An antibody Fv against a DUF2283 domain-containing protein

The starting design is an antibody Fv set against a DUF2283 domain-containing protein from Candidatus Collierbacteria, with both chains touching the target. Every structure and every effect on binding described here is a computational prediction, not a measurement.

Target: MVYKPLIIQYSNGKELIIKPDTVSGEILYSPENDHELHYARITTGSNGEVSVDTLCGLDVGDFTQGLFFETIEDGINRLLSRCSYCFMD

Starting design: VH: EVQLQQSGPVLVKPGASVKISCKASGYTFTKYYLHWVRQSNGKSLEWIGRIKIKSGRTSYKHNFKDKASLTVDKSSSTAYMELHSLTSEDSAVYYCARGILEYWGQGTTLTVSS VL: QAVVTQESALTTSPGETVTLTCRSSTGVAQPGQPMNWVQEKPDHLFTGLIAGISKRFPGVPARFSGSLIGDKAALTITGAQTEDEAIYFCALISIEQHVFGGGTKLTVL

Folding the sequences together gives this model.
Amino acid sequence: MVYKPLIIQYSNGKELIIKPDTVSGEILYSPENDHELHYARITTGSNGEVSVDTLCGLDVGDFTQGLFFETIEDGINRLLSRCSYCFMD
Amino acid sequence: EVQLQQSGPVLVKPGASVKISCKASGYTFTKYYLHWVRQSNGKSLEWIGRIKIKSGRTSYKHNFKDKASLTVDKSSSTAYMELHSLTSEDSAVYYCARGILEYWGQGTTLTVSS
Amino acid sequence: QAVVTQESALTTSPGETVTLTCRSSTGVAQPGQPMNWVQEKPDHLFTGLIAGISKRFPGVPARFSGSLIGDKAALTITGAQTEDEAIYFCALISIEQHVFGGGTKLTVL
């Protein structure tokens, strides 16, 4: 039993702990150079693989180059706009 | 202008494998996931899986995990779905669709007949 | 596992307003769980109509609108035309999977 929880650090310094081999709840994420705030989920595999998948179907590439946010306000304070597909706008 | 052009209809015998192509044009191929969906018995739609173009990573509906294999060739802007161990129950029309299902290929009819 | 439910068939007439509905067993459409609408015309011609409850894709006629009515996603055709005779699928868009409804056959007489 070698799986460790994934620790995601939000932009505000707080941490989110994601159990191995699971799919997270909804999380706020902005890929590098995307300039929008998205809803996403994090999938952790049994072999330690991790993926971040936005609801709008965006291919995020290397998720470690993006930012996670605890709140929508935190994203807006970083001058991100809300993705119209993820937020149904 | 966005187009997803699929390969032509296929007739094969049970037990065979086939590879269906989906060539994208009119947009940056790597920007969006590509999904595969099949339509059986004239109406039912089933999501098969998706592929992230940049990394090649895939996700499948559980009942397709051993049935389908998704790949891409970034240089030709073409996605592929290989279907394995075909039975008559796999006869359907197969589609690729972009991102949030806004653009669809024209479909590829697969007939598996003894 | 989510189940997406639609009317099996509806009939309308040219010029009339008709509303198709879509319900998910996992609850109402919300941020993070958008419901999309897709049209199937004869010979397997699929096109997207609506994303995220109410956003029309480019090129979709203005007579198509999406909304939330109670706990259902709704597709409304205001002033139906004969070429709107088609099958309309709704889809629950989710990270884990996409789940399609059974489709609504709209007849325009």

Binder residues carry H: or L: for the heavy or light chain, and residues without a prefix belong to the target. Numbering is sequential along each chain.

The heavy chain sits along the target loop from C56 to D59, with H:K31, H:Y33, H:I53 and H:K54 making hydrogen bonds there and H:I100 resting on C56 and Y85. On the neighbouring strands, H:R50 and H:K52 form salt bridges with D53, and H:R57 pairs with E49. The light chain packs against Y39, R41, L55, Y85 and M88, among others. Each mutant is compared with its parent, the best design up to that point.

L:G32F, in CDR-L1, is predicted to strengthen binding. The glycine only grazes E26 and L55, whereas the phenylalanine packs on R41, plausibly supplying surface where there was no side chain. The pose also shifts: H:K31 gains a salt bridge with E36, while H:R50 loses its bridge with D53 and H:Y33 its backbone hydrogen bond with G57. The gain may therefore reach beyond the ring itself. This mutant becomes the parent.

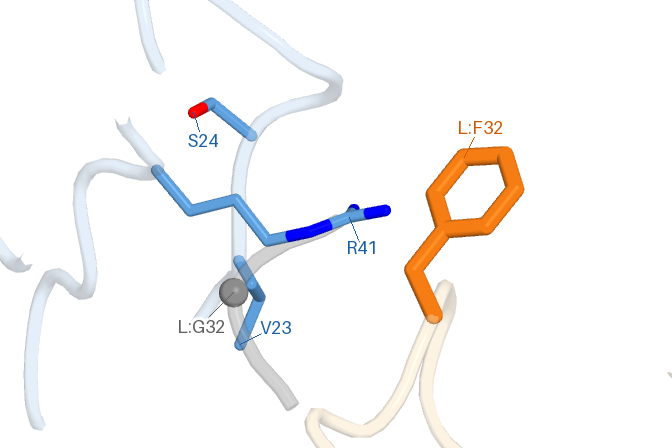
L:G32F near V23, S24 and R41, with the old binder laid onto the new pose, the old residue gray, the new one orange and the target blue. Here and below, any dashes link polar atoms that lie close in one sampled model; the text follows the consensus of the predictions, so the two can differ.

H:K52S and L:F32Y together leave predicted affinity about the same. In CDR-H2, the lysine's packing on D59 gives way to a serine hydrogen bond. The tyrosine keeps the packing on R41 and adds a hydrogen bond involving backbone, and the H:R50 bridge and H:Y33 backbone bond return. The extra polar contacts bring no net benefit, though the two changes cannot be judged separately. Neither is kept.

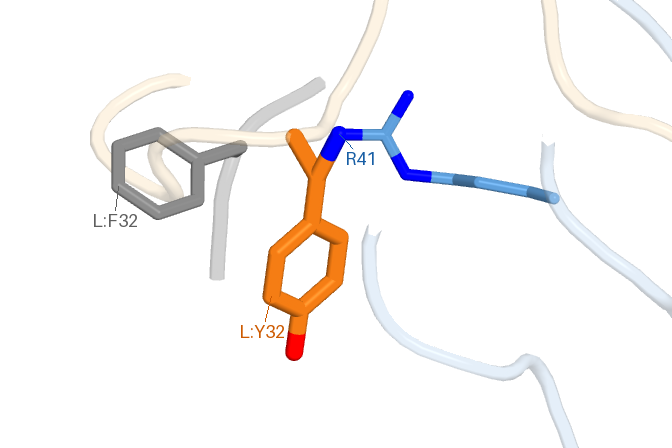
L:F32Y beside R41, with the old binder laid onto the new pose.

With L:K55I, in CDR-L2, the modelled interface deteriorates. The parent's lysine packs on L55, but the mutant settles into no reliable pose, so its contacts cannot explain the loss. A short, branched side chain may be a poor substitute for a long, flexible one with a charged tip. The lysine stays.

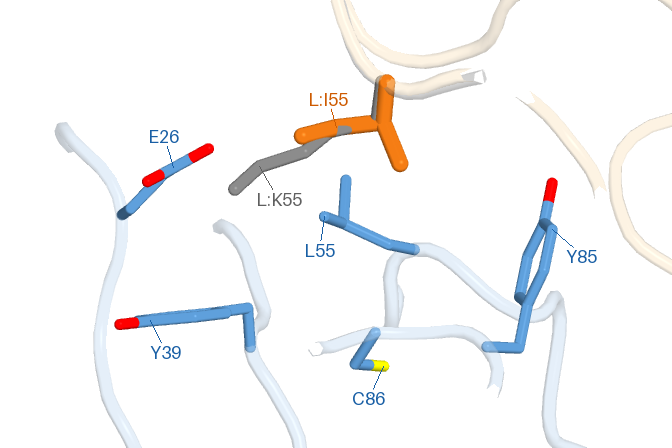
L:K55I near L55, Y85 and C86, with the mutant laid onto the parent's pose.

H:I100L, in CDR-H3, is predicted to weaken binding. Leucine packs on C56 and Y85 just as isoleucine does, and a little packing even appears elsewhere, so the contacts do not account for the result. The two residues branch at different carbons, which suggests that shape matters here. Isoleucine is retained.

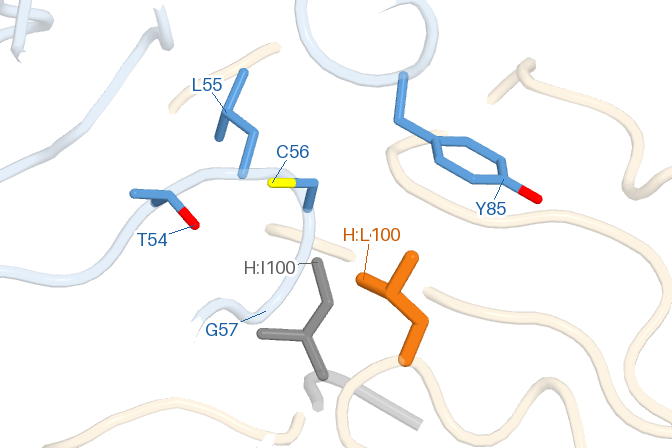
H:I100L beside C56, G57 and Y85.

For H:Y33K, in CDR-H1, predicted affinity is higher. The tyrosine donates a hydrogen bond to D53 and packs on L58 and D59. The lysine forms a salt bridge with D53, packs on G57 and D59, and restores the backbone hydrogen bond with G57. The pose shifts again, bringing L:F32 against E26, Y39 and L55 and costing H:K31 its bridge with E36. A positive charge probably suits this acidic patch better than a hydroxyl. The change is carried forward.

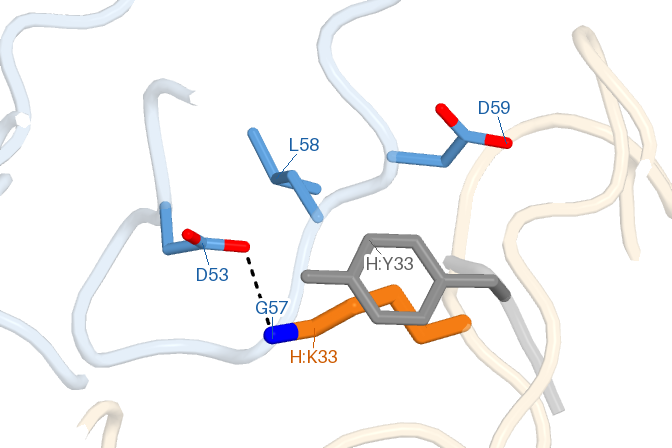
H:Y33K among D53, G57, L58 and D59.

The predicted effect of H:I53P, in CDR-H2, is positive. The isoleucine makes a backbone hydrogen bond to D59, while proline, which has no amide hydrogen to donate, packs on that residue instead. The light chain loses some packing on Y39 and M88. These contacts offer no obvious reason for a gain, but proline may hold the loop in a useful conformation. It joins the parent.

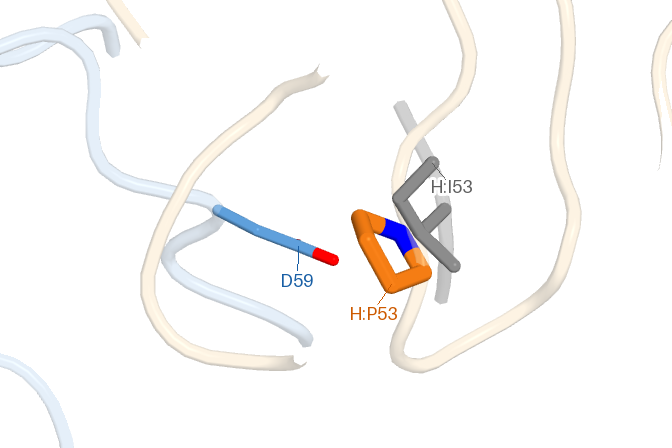
H:I53P next to D59.

H:R98K, at the base of CDR-H3, is predicted to destabilize the complex. Neither residue makes a lasting contact with the target, and the charge is unchanged. Arginine at this position often braces the loop in antibodies, so the cost may be internal to the binder. The parent keeps its arginine.

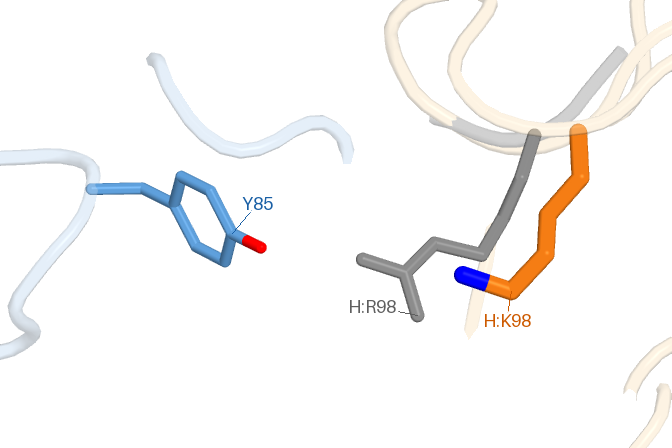
H:R98K, shown with Y85.

Predicted affinity is lower with H:E102F, at the other end of CDR-H3. The glutamate has no persistent target contact, and the phenylalanine merely brushes Y85. The ring thus gains almost nothing, while whatever the acid contributes within the antibody is presumably lost. The change is dropped.

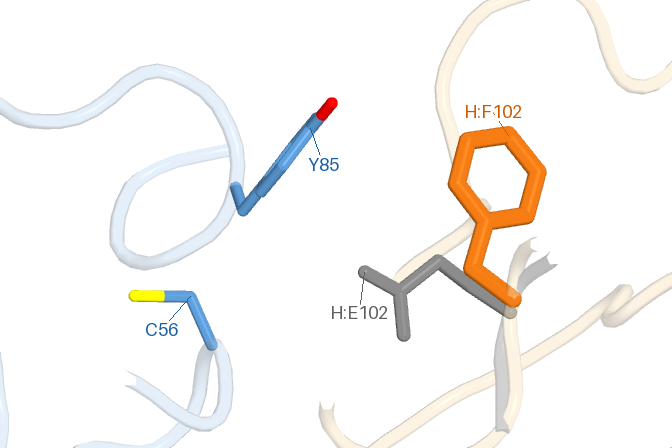
H:E102F, shown with C56 and Y85.

H:Y32V, in CDR-H1, has a negative predicted effect. The tyrosine lies against L58, whereas valine makes only glancing contact with G57, L58 and D59. Valine seems too short to cover the leucine as the aromatic ring does, and the tyrosine remains.

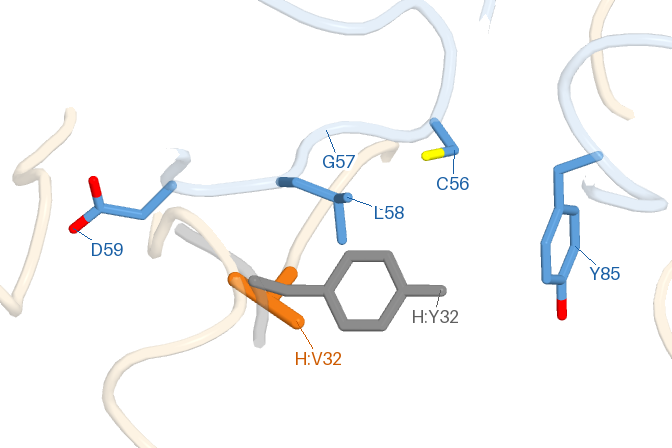
H:Y32V facing G57, L58 and D59.

The modelled interface deteriorates with H:E102L. Like the glutamate, leucine has no regular contact with the target, so there is no direct explanation. Since both hydrophobic replacements fare worse, the acid may support the base of the loop, perhaps by pairing with H:R98. The parent is unchanged.

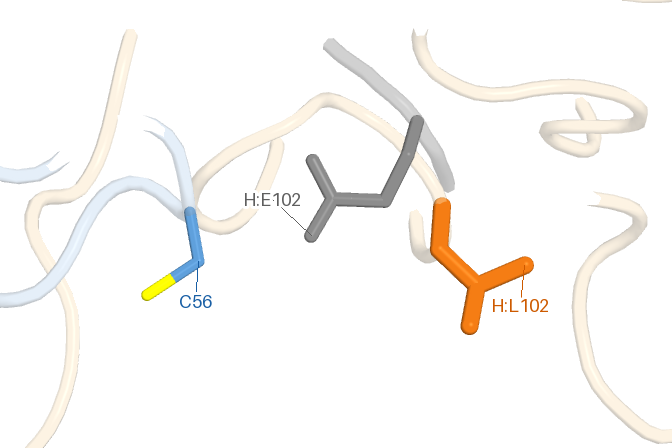
H:E102L, shown with C56.

L:I95N, in CDR-L3, makes little difference to predicted affinity. The isoleucine packs on T43 and D53, and the asparagine keeps no consistent hold on the target. That packing evidently contributes little in this design. With nothing gained, isoleucine stays.

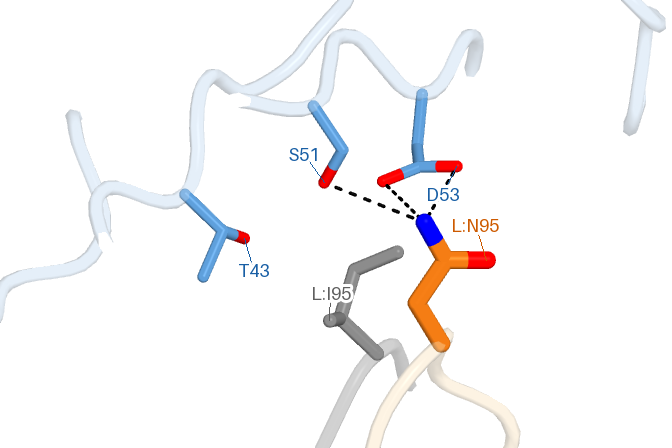
L:I95N near T43, S51 and D53.

The reversion H:K33Y is predicted to weaken binding. Tyrosine preserves the backbone hydrogen bond with G57 and adds packing on L58, and the light chain gains contact with Y39 and L55. The salt bridge with D53, however, becomes an ordinary hydrogen bond. Lysine is now favored in both directions of the swap, which points to the charge pair as its advantage, and it is retained.

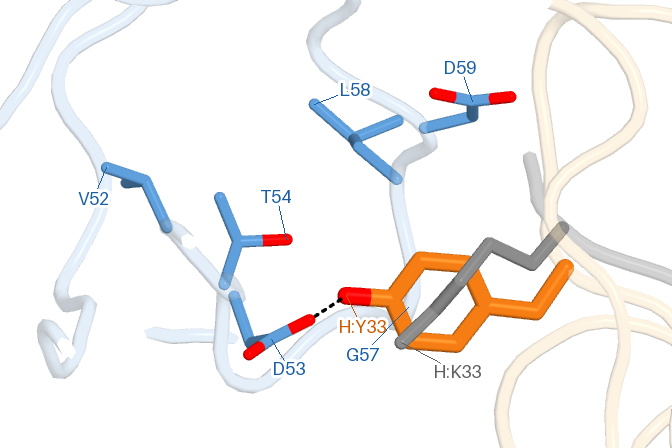
H:K33Y among D53, G57, L58 and D59.

With H:I100K, predicted affinity is much lower. The isoleucine packs on C56, while the lysine spreads across L55, C56 and G57 without finding a salt bridge. It probably buries a charge against an uncharged stretch of the target, a cost that wider contact cannot repay. The mutant is set aside.

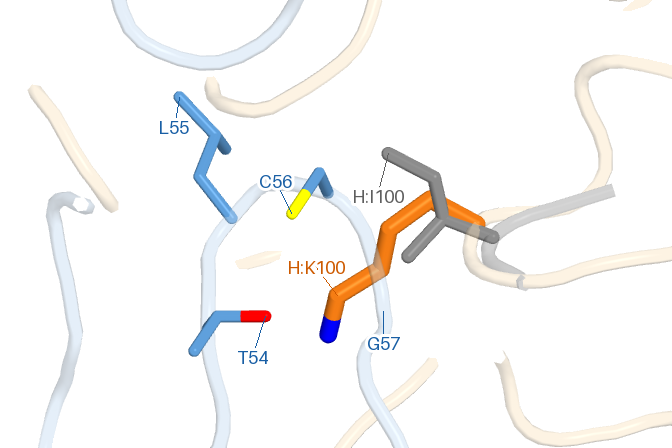
H:I100K against L55, C56 and G57.

L:P31R and L:I53P, made together, are predicted to stabilize the complex. In CDR-L1, a proline that hardly reaches R41 becomes an arginine that forms a salt bridge with E26 and packs on Y39 and L55. In CDR-L2, an isoleucine with no stable contact becomes a proline resting on M88. Elsewhere, H:R57 regains its bridge with E49, L:F32 returns to Y39 and H:K54 reaches G61, while H:K33 loses packing on G57 and D59. Both new residues look well matched to their partners, but the credit cannot be divided. The pair is carried forward.

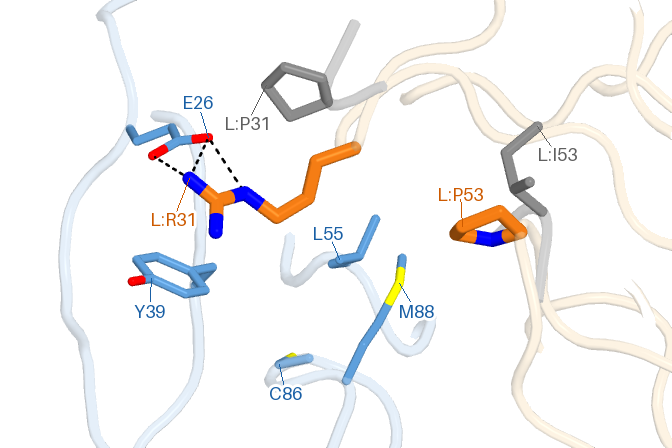
L:P31R and L:I53P with E26, Y39, L55 and M88, the old binder laid onto the new pose.

The predicted effect of H:I100V is neutral. Valine keeps the packing on C56 and also touches Y85. L:R31 gains a hydrogen bond to the backbone of C86, and L:E96 no longer sits close to the like charge of D53. Valine shares isoleucine's branching at the beta carbon, which may be why it is tolerated where leucine and lysine are not. The parent stands.

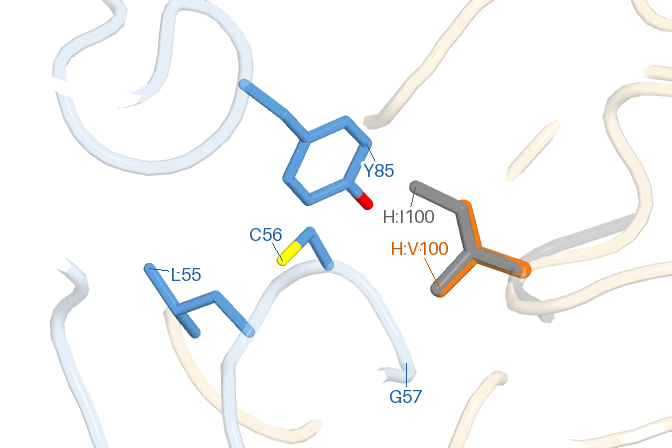
H:I100V beside C56, G57 and Y85.

H:K52N is predicted to destabilize the complex. In this parent the lysine forms a salt bridge with D53 and packs on D59, and asparagine keeps only the packing. The lost charge pair is the likely cause, even though the close approach of L:E96 to D53 also disappears. The earlier serine mutant was neutral, but it carried a second change and came from a parent in which this lysine made no bridge. Lysine is kept.

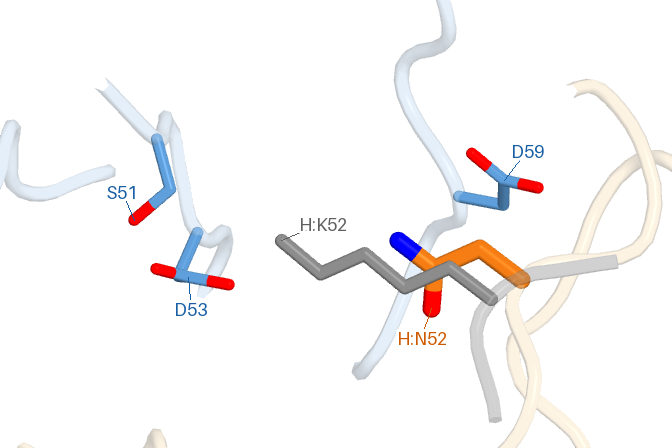
H:K52N near S51, D53 and D59.

The best design overall carries H:Y33K, H:I53P, L:P31R, L:G32F and L:I53P. Its predicted affinity is much higher than that of the starting design, although confidence in the modelled interface is only moderate.

Final design: VH: EVQLQQSGPVLVKPGASVKISCKASGYTFTKYKLHWVRQSNGKSLEWIGRIKPKSGRTSYKHNFKDKASLTVDKSSSTAYMELHSLTSEDSAVYYCARGILEYWGQGTTLTVSS VL: QAVVTQESALTTSPGETVTLTCRSSTGVAQRFQPMNWVQEKPDHLFTGLIAGPSKRFPGVPARFSGSLIGDKAALTITGAQTEDEAIYFCALISIEQHVFGGGTKLTVL

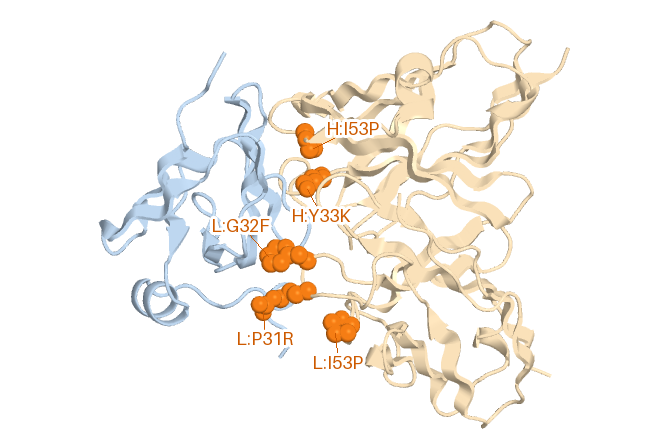
The whole final complex, with the target pale blue, the binder pale orange and the side chains that differ from the start as orange spheres.

The predictions favor a binder that meets this target's acidic residues with long, positively charged side chains. The clearest case is D53, served by H:K33 and H:K52. H:R57 pairs with E49 and L:R31 with E26, though neither arginine is tested alone. Along the G57 to D59 loop, the favored design combines backbone hydrogen bonds from H:K31, H:K33 and H:K54 with an aromatic ring at H:32 over L58 and a proline at H:53 against D59.

The modelled packing calls for a small, beta-branched hydrophobic residue at H:100 against C56, and an aromatic ring at L:32 over Y39, R41 and L55. L:P53, L:K55 and L:F57 cover the surface around Y85 and M88, while L:95 appears more forgiving. The predictions argue against lysine or leucine at H:100, valine at H:32, isoleucine at L:55 and giving up a salt bridge to D53. They also favor leaving H:R98 and H:E102 alone, even though neither holds the target directly.